Student: The target is the Gll3358 protein from Gloeobacter, possibly just one domain of it: MENSADRPDAGRGLCGLKIRGFVEIIERLLDKEAPQPDGEGRRVYEGKPYRVEKGQDQLKVWSQGRLVLELAGDELRTSHLTPRDLLEIGRIEARLKREQ

The starting minibinder is: SLEERRAERLVERLIRPVIEAQENPEAVDEALRLGEEVATSPEARKVLASLLRKYQPYLTFASYEFIAYQVRAYSGDEELAQQIMEIAAQQ

Folding the sequences together gives this model.
């Protein structure tokens, strides 16, 4: 059991995998690809491998239709991120660096 | 030594597909496999930090997180995993 929900100030999804880098890259992706909210107040990116929705107080990330990350405010509600996701988000990070 | 040179070659074999995976999803499976192999090799772990520092211009932060994760998962070497993330933070 690597869920760190039992440690109040441990941050998000701390099963030995720090998701802070993942979340930062996802937010940079949204800032570039969906800088303005839609008609429902959400910023949405639909791409590969992830679909991302960010509202005022929540972030959801899907991979191939499966929810793999959900933050509600600062609370991590769901994390199914794997080492593959770190390689995948690394590709997004590299793309963002190239397009600066 | 021969053993050190072999370990360095194994780490470099991991770094190549990790870099390639940053552009080409077809390299992901190989990176996963070699990540496990490096993480389970004590000799590879001994040279891992120096080589990750050498290749720093080519690696994303998330790639470092991947390698640190594999080290933690397959070896339990928390100190090395922390060292890897310190290298990543110097980008």
């Amino acid at each position: 059991m690597e869920n760190s929900a039992d440690r109040p100030d441990a941050g998000r999804g701390l099963c030995g995998l720090k998701i802070r880098g993942f979340v930062e890259i996802i937010e940079r992706l949204l800032d570039k690809e969906a800088p303005q909210p839609d008609g429902e107040g959400r910023r949405v990116y639909e791409g590969k491998p992830y679909r991302v929705e960010k509202g005022q107080d929540q972030l959801k990330v899907w991979s191939q239709g499966r929810l793999v990350l959900e933050l509600a405010g600062d609370e991590l509600r769901t994390s199914h991120l794997t080492p593959r996701d770190l390689l995948e988000i690394g590709r997004i990070e590299a793309r963002l660096k190239r397009e600066q | 030594s021969l053993e050190e040179r072999r370990a360095e070659r194994l780490v470099e074999r991991l770094i190549r597909p990790v870099i390639e995976a940053q552009e080409n999803p077809e390299a992901v499976d190989e990176a996963l496999r070699l990540g496990e192999e490096v993480a389970t090799s004590p000799e590879a772990r001994k040279v891992l930090a120096s080589l990750l520092r050498k290749y720093q211009p080519y690696l994303t932060f998330a790639s470092y997180e991947f390698i640190a994760y594999q080290v933690r998962a397959y070896s339990g070497d928390e100190e090395l995993a922390q060292q890897i993330m310190e290298i990543a933070a110097q980008q």

All structures and binding effects discussed here are computed, and none has been measured.

What does Ala21→Ser do to the binder?

Tutor: Predicted binding is essentially unchanged, so the starting design remains the incumbent, the best so far. Ala21 makes a backbone hydrogen bond to target Arg91, whereas serine only grazes Arg91 and Leu87. Small contact gains and losses elsewhere may even out.

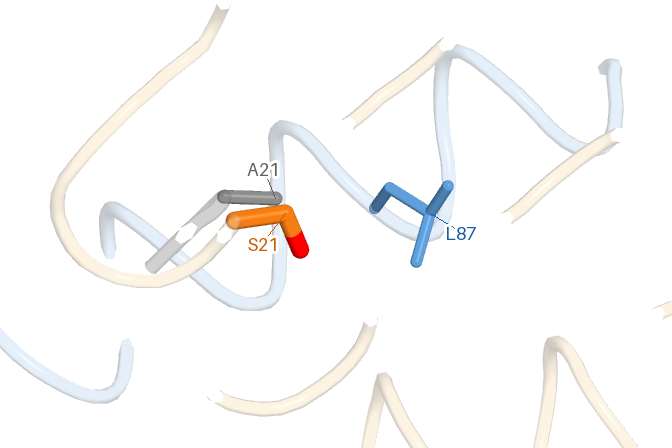
Ala21→Ser beside target Leu87, with the old side chain gray, the new one orange and target residues blue. Here and below, any dashes link polar atoms that lie close in one sampled model; some don't hold up in repeat predictions, and the text doesn't count them.

Student: What about Phe66→Ile?

Tutor: It is predicted to impair binding severely. Phe66, in the binder's fourth helix, rests against target Pro83, Leu86 and Leu87, and the variant has no reliable docked arrangement. Isoleucine is hydrophobic too, but shorter and branched near the backbone, so it probably cannot cover this patch as the ring does.

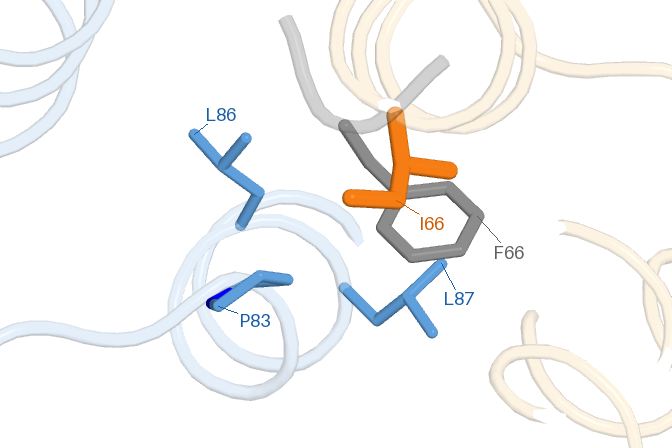
Phe66→Ile with target Pro83, Leu86 and Leu87.

Student: And Glu23→His + Val28→Leu?

Tutor: This pair is expected to impair binding greatly. In the incumbent, Glu23 forms a salt bridge with target Arg98, and Val28 lies against target Arg84 and Leu87. The variant cannot be placed with confidence. Histidine gives up the negative charge and leucine may crowd its site, but their effects cannot be separated.

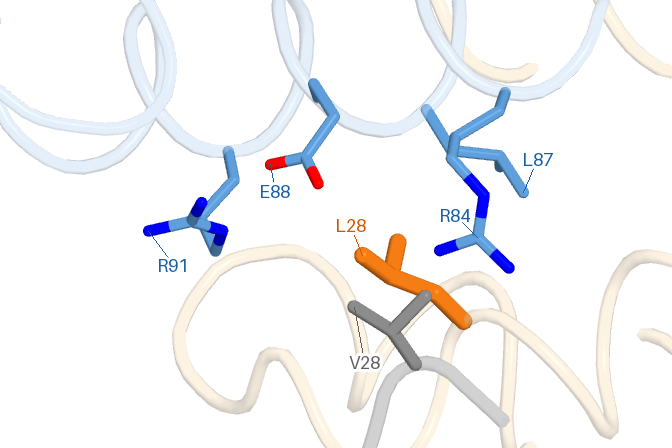
Val28→Leu with target Arg84, Leu87, Glu88 and Arg91.

Student: How does Asn24→Glu + Phe66→Trp fare?

Tutor: Again the prediction is heavily impaired binding, with no trustworthy pose. Asn24, in a binder loop, only brushes target Arg91, while Phe66 covers the hydrophobic patch. Tryptophan may be too bulky there, which together with the isoleucine result would suggest a need for phenylalanine's shape, though Glu24 could also contribute.

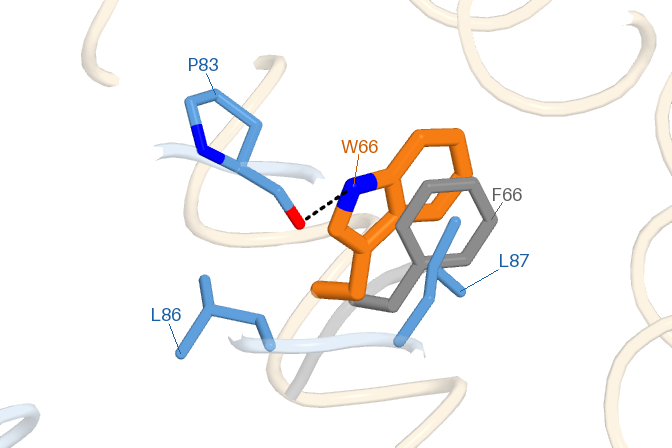
Phe66→Trp with target Pro83, Leu86 and Leu87.

Student: What happens with Pro25→Glu + Leu32→Glu?

Tutor: They are predicted to impair binding, and the binder shifts position. Pro25 rested on target Arg91; Glu25 forms salt bridges with Arg91 and Lys48 but approaches the like-charged target Glu88. Glu32 pairs with target Arg84, giving up leucine's contacts with Pro83 and Leu87. The new salt bridges apparently do not repay the lost packing and possible repulsion.

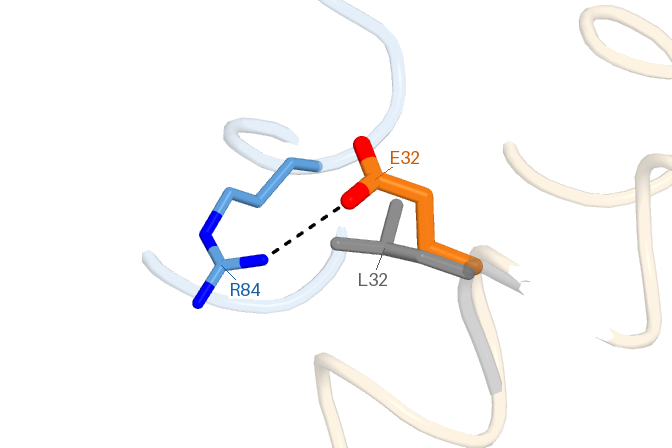
Leu32→Glu near target Arg84, with the earlier binder superimposed on the variant's pose.

Student: What of Leu32→Asn + Phe61→Tyr?

Tutor: The model predicts greatly impaired binding and finds no convincing complex. Polar asparagine replaces the leucine lying on target Pro83, Arg84 and Leu87. Tyrosine adds a hydroxyl to Phe61, which sits against target Gly21 and hydrogen-bonds through the backbone to target Glu93. Either could be responsible, although both variants that make position 32 polar lose ground.

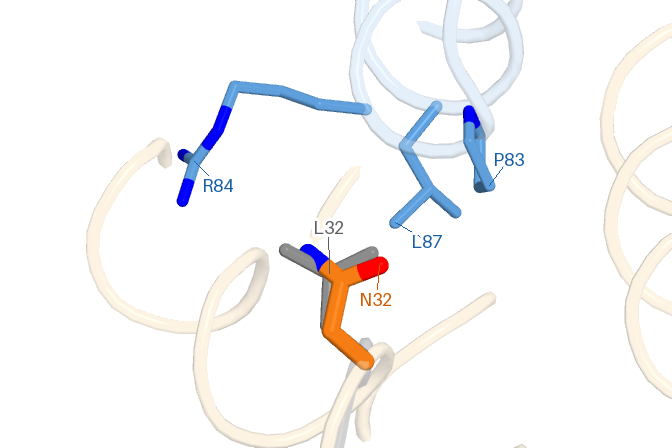
Leu32→Asn with target Pro83, Arg84 and Leu87, the variant superimposed on the earlier design's pose.

Student: And Thr60→Asp?

Tutor: That alone is predicted to impair binding sharply, leaving the pose uncertain. Thr60 sits in a binder loop against target Glu93 and Ala94. Aspartate would put a negative charge beside Glu93, and the repulsion might also disturb the backbone hydrogen bonds from binder Phe61 and Ala62 to that glutamate.

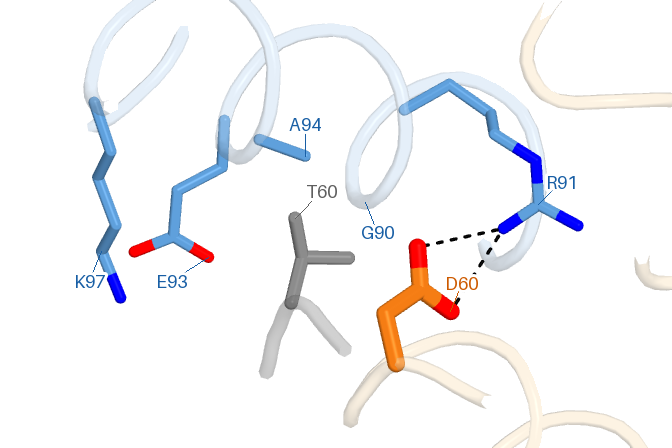
Thr60→Asp with target Gly90, Arg91, Glu93, Ala94 and Lys97.

Student: What does Val28→Thr do?

Tutor: It is predicted to improve binding, and this variant becomes the incumbent. Threonine touches target Arg84 and Leu87 just as valine does. Elsewhere, binder Phe61, Glu65 and Tyr69 gain contacts with target Lys18, Phe22 and Leu86, respectively. A side chain of the same size with a hydroxyl may suit the polar surroundings of Arg84, but the local contacts do not explain the gain.

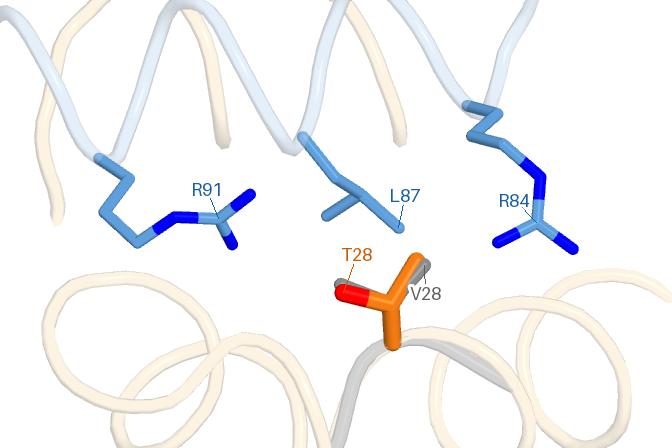
Val28→Thr with target Arg84, Leu87 and Arg91, the earlier binder superimposed on the variant's pose.

Student: What about adding Pro57→Glu + Glu65→Met?

Tutor: Together they improve predicted binding, and both join Thr28 in the incumbent. Position 57 makes no lasting target contact with either residue. Glu65 lay against target Phe22 and Leu86, while Met65 lies against Phe22 and Lys18. The binder's fifth helix also engages: Met85 meets target Leu17, Ala89 meets Lys18, and Glu86 forms a salt bridge with that lysine. Methionine plausibly suits this largely nonpolar surface better than a carboxylate, though Glu57 may help indirectly.

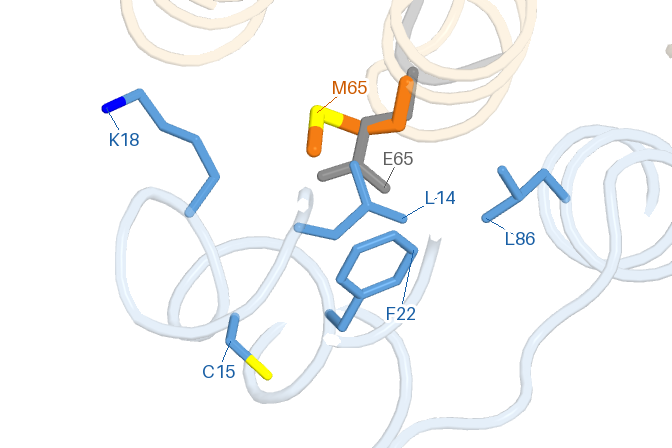
Glu65→Met with target Leu14, Cys15, Lys18, Phe22 and Leu86.

Student: How about Ala21→Gln + Gln70→Phe?

Tutor: Binding is predicted to be impaired, so neither is kept. Gln21 still hydrogen-bonds to target Arg91 and now leans on target Leu87, while binder Thr28 and Ala31 lose their contacts with that leucine. Phe70 touches target Pro83, as Gln70 did. The longer residue at 21 may displace its neighbors, but it is not tested alone.

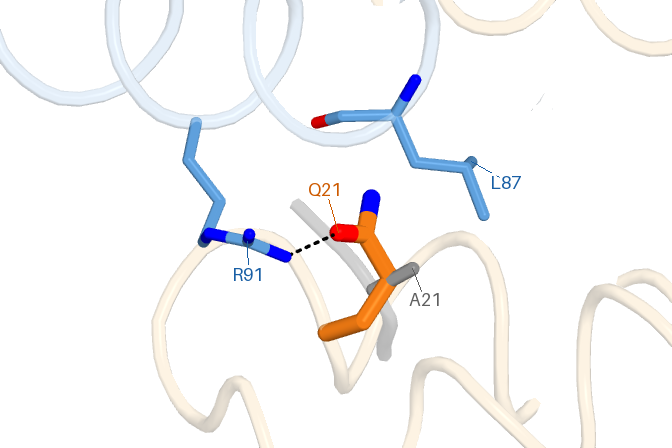
Ala21→Gln with target Leu87 and Arg91.

Student: And Gln82→Arg?

Tutor: Predicted binding hardly moves, and the incumbent stays. Gln82, in the binder's fifth helix, has no consistent target contact, and arginine only skims target Leu14, probably too lightly to matter.

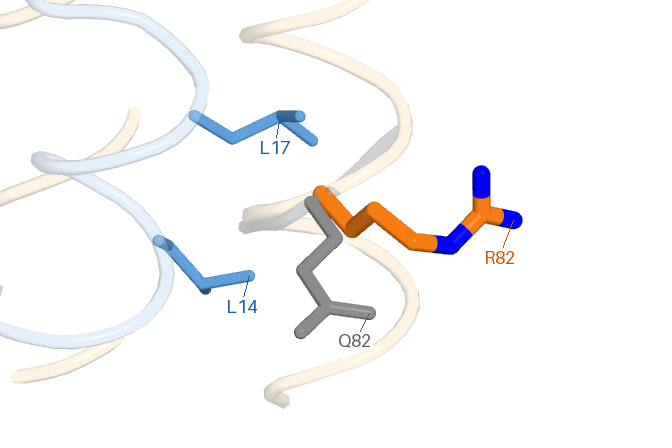
Gln82→Arg with target Leu14 and Leu17.

Student: What follows from Tyr69→His?

Tutor: The variant is about level with the incumbent in predicted binding and is not adopted. Histidine keeps tyrosine's contacts with target Pro83 and Leu86, although binder Met85 loses target Leu17. A smaller ring seems sufficient here.

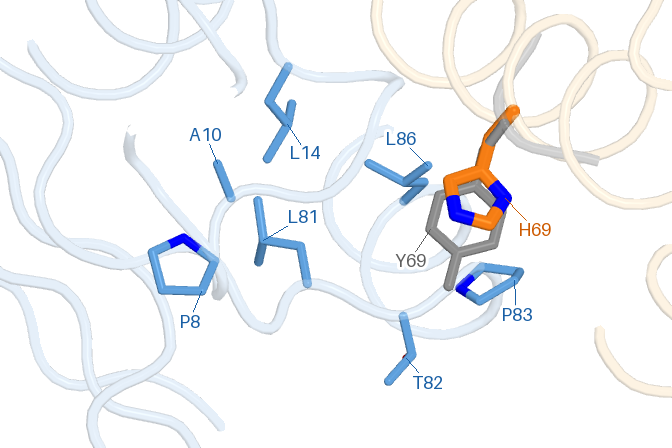
Tyr69→His with nearby target residues, including Leu14, Pro83 and Leu86.

Student: What does Pro17→Ala change?

Tutor: Little, as far as predicted binding goes, so the incumbent stands. Neither residue at this site in the binder's first helix keeps steady contact with the target. Packing adjusts elsewhere, with binder Val18 reaching target Leu87 and Ala89 leaving target Lys18, to no clear net effect.

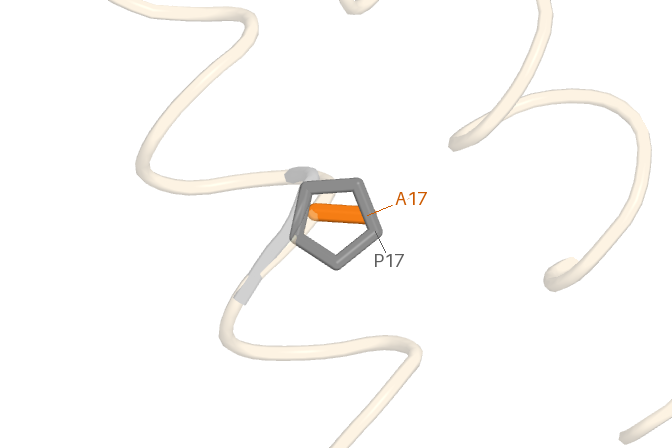
Pro17→Ala, with no target residue close enough to be drawn.

Student: And Ala7→Ser + Ala73→Arg?

Tutor: No appreciable change in binding is expected, and both alanines stay. Neither alanine engages the target consistently, nor does Ser7, and Arg73 merely grazes target Pro83. Binder Ala89 again loses target Lys18, apparently at little cost.

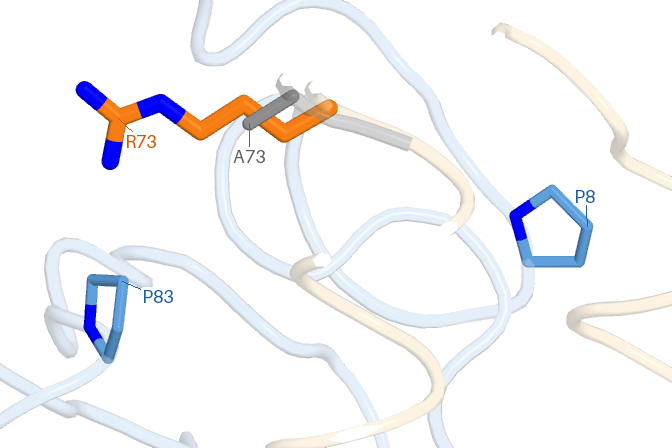
Ala73→Arg with target Pro8 and Pro83.

Student: What about Glu86→Phe in the binder?

Tutor: Predicted binding stays about the same, leaving the incumbent in place. The salt bridge to target Lys18 disappears, the phenylalanine only brushes target Leu17, and binder Met85 loses contact with that leucine. This suggests the salt bridge is dispensable.

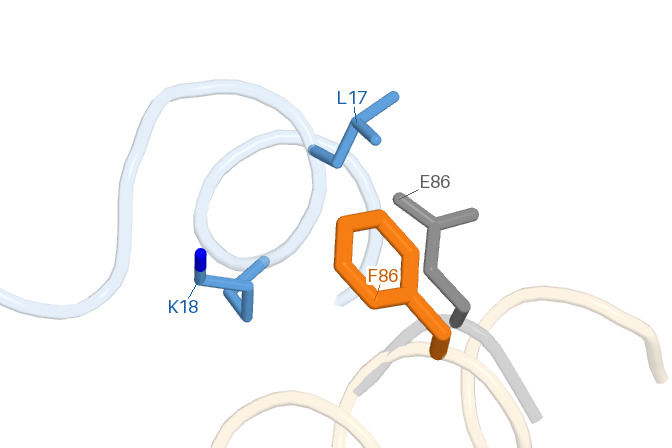
Glu86→Phe with target Leu17 and Lys18.

Student: How does Met65→Gln + Ala89→Tyr turn out?

Tutor: The pair is predicted to impair binding and is set aside. Gln65 touches target Leu86 in place of methionine's Lys18 and Phe22. Tyr89 keeps alanine's contact with Lys18, reaches target Arg20, and hydrogen-bonds to the target backbone at Lys18, Arg20 and Gly21. However, binder Phe61 loses Phe22 and binder Glu86 loses its salt bridge. Like the earlier comparison with glutamate, this fits a preference for nonpolar packing at 65, though the tyrosine could be at fault too.

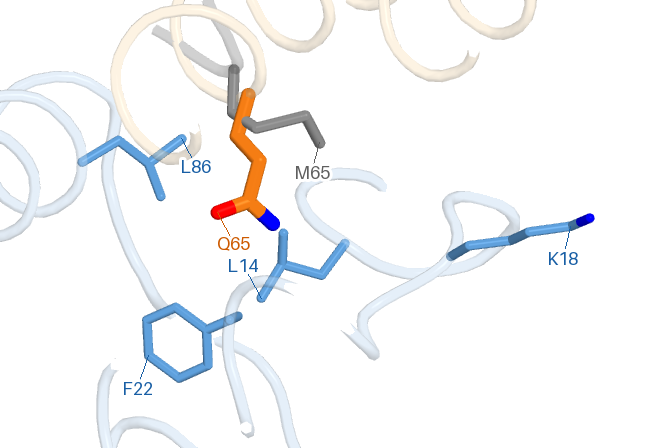
Met65→Gln with target Leu14, Lys18, Phe22 and Leu86.

Student: And Pro25→Ser + Phe61→Trp?

Tutor: These impair predicted binding, so the incumbent holds. Serine keeps only a glancing contact with target Arg91, where proline sat firmly. Trp61 preserves phenylalanine's contacts with target Lys18, Gly21 and Phe22 and the backbone bond to Glu93, and adds Ile25, while binder Ala89 loses Lys18. Losing proline's packing and rigidity, or fitting in the larger ring, could account for the decline.

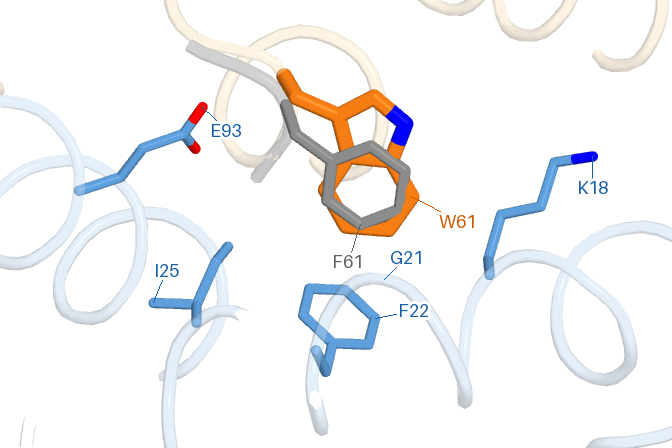
Phe61→Trp with target Lys18, Gly21, Phe22, Ile25 and Glu93.

Student: Which design is best overall?

Tutor: The one carrying Val28→Thr + Pro57→Glu + Glu65→Met. It is predicted to improve binding greatly over the start, with a confidently modelled interface. Its sequence is: SLEERRAERLVERLIRPVIEAQENPEATDEALRLGEEVATSPEARKVLASLLRKYQEYLTFASYMFIAYQVRAYSGDEELAQQIMEIAAQQ

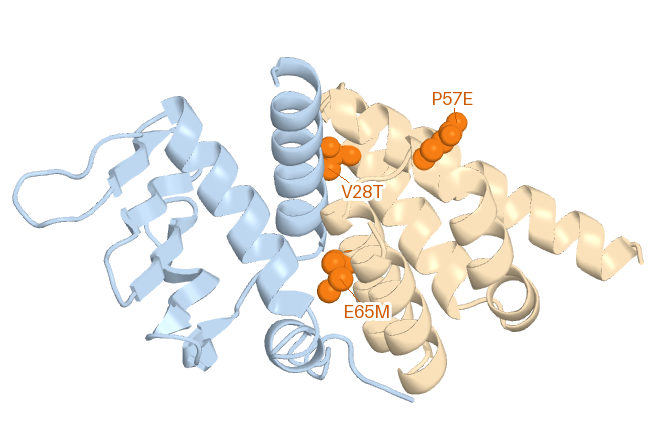
The final complex, with the target pale blue, the binder pale orange and side chains that differ from the start as orange spheres.

Student: So what does this target want from a binder?

Tutor: The predictions favor close nonpolar packing on target Pro83, Leu86 and Leu87, supplied by binder Phe66 and Leu32, with a compact threonine at 28 and either tyrosine or histidine at 69. On the neighboring surface around target Lys18, Gly21 and Phe22, they favor binder Phe61 and Met65. Beside target Glu93, they favor uncharged Thr60 and backbone hydrogen bonds from binder positions 61 and 62.

The best design also keeps Pro25 and a small residue at 21 against target Arg91, plus salt bridges from Glu23 to target Arg98 and Asp29 to target Arg84, whose separate contributions are untested. Binder positions 7, 17, 73, 82 and 86 tolerate the substitutions tried.

The clearest things to avoid are isoleucine at 66 and aspartate at 60. Paired substitutions argue more tentatively against polar residues at 32 or 65, larger side chains at 28, 61 or 66, and replacing Pro25. Here, extra salt bridges or hydrogen bonds that come at the expense of packing do not improve predicted binding.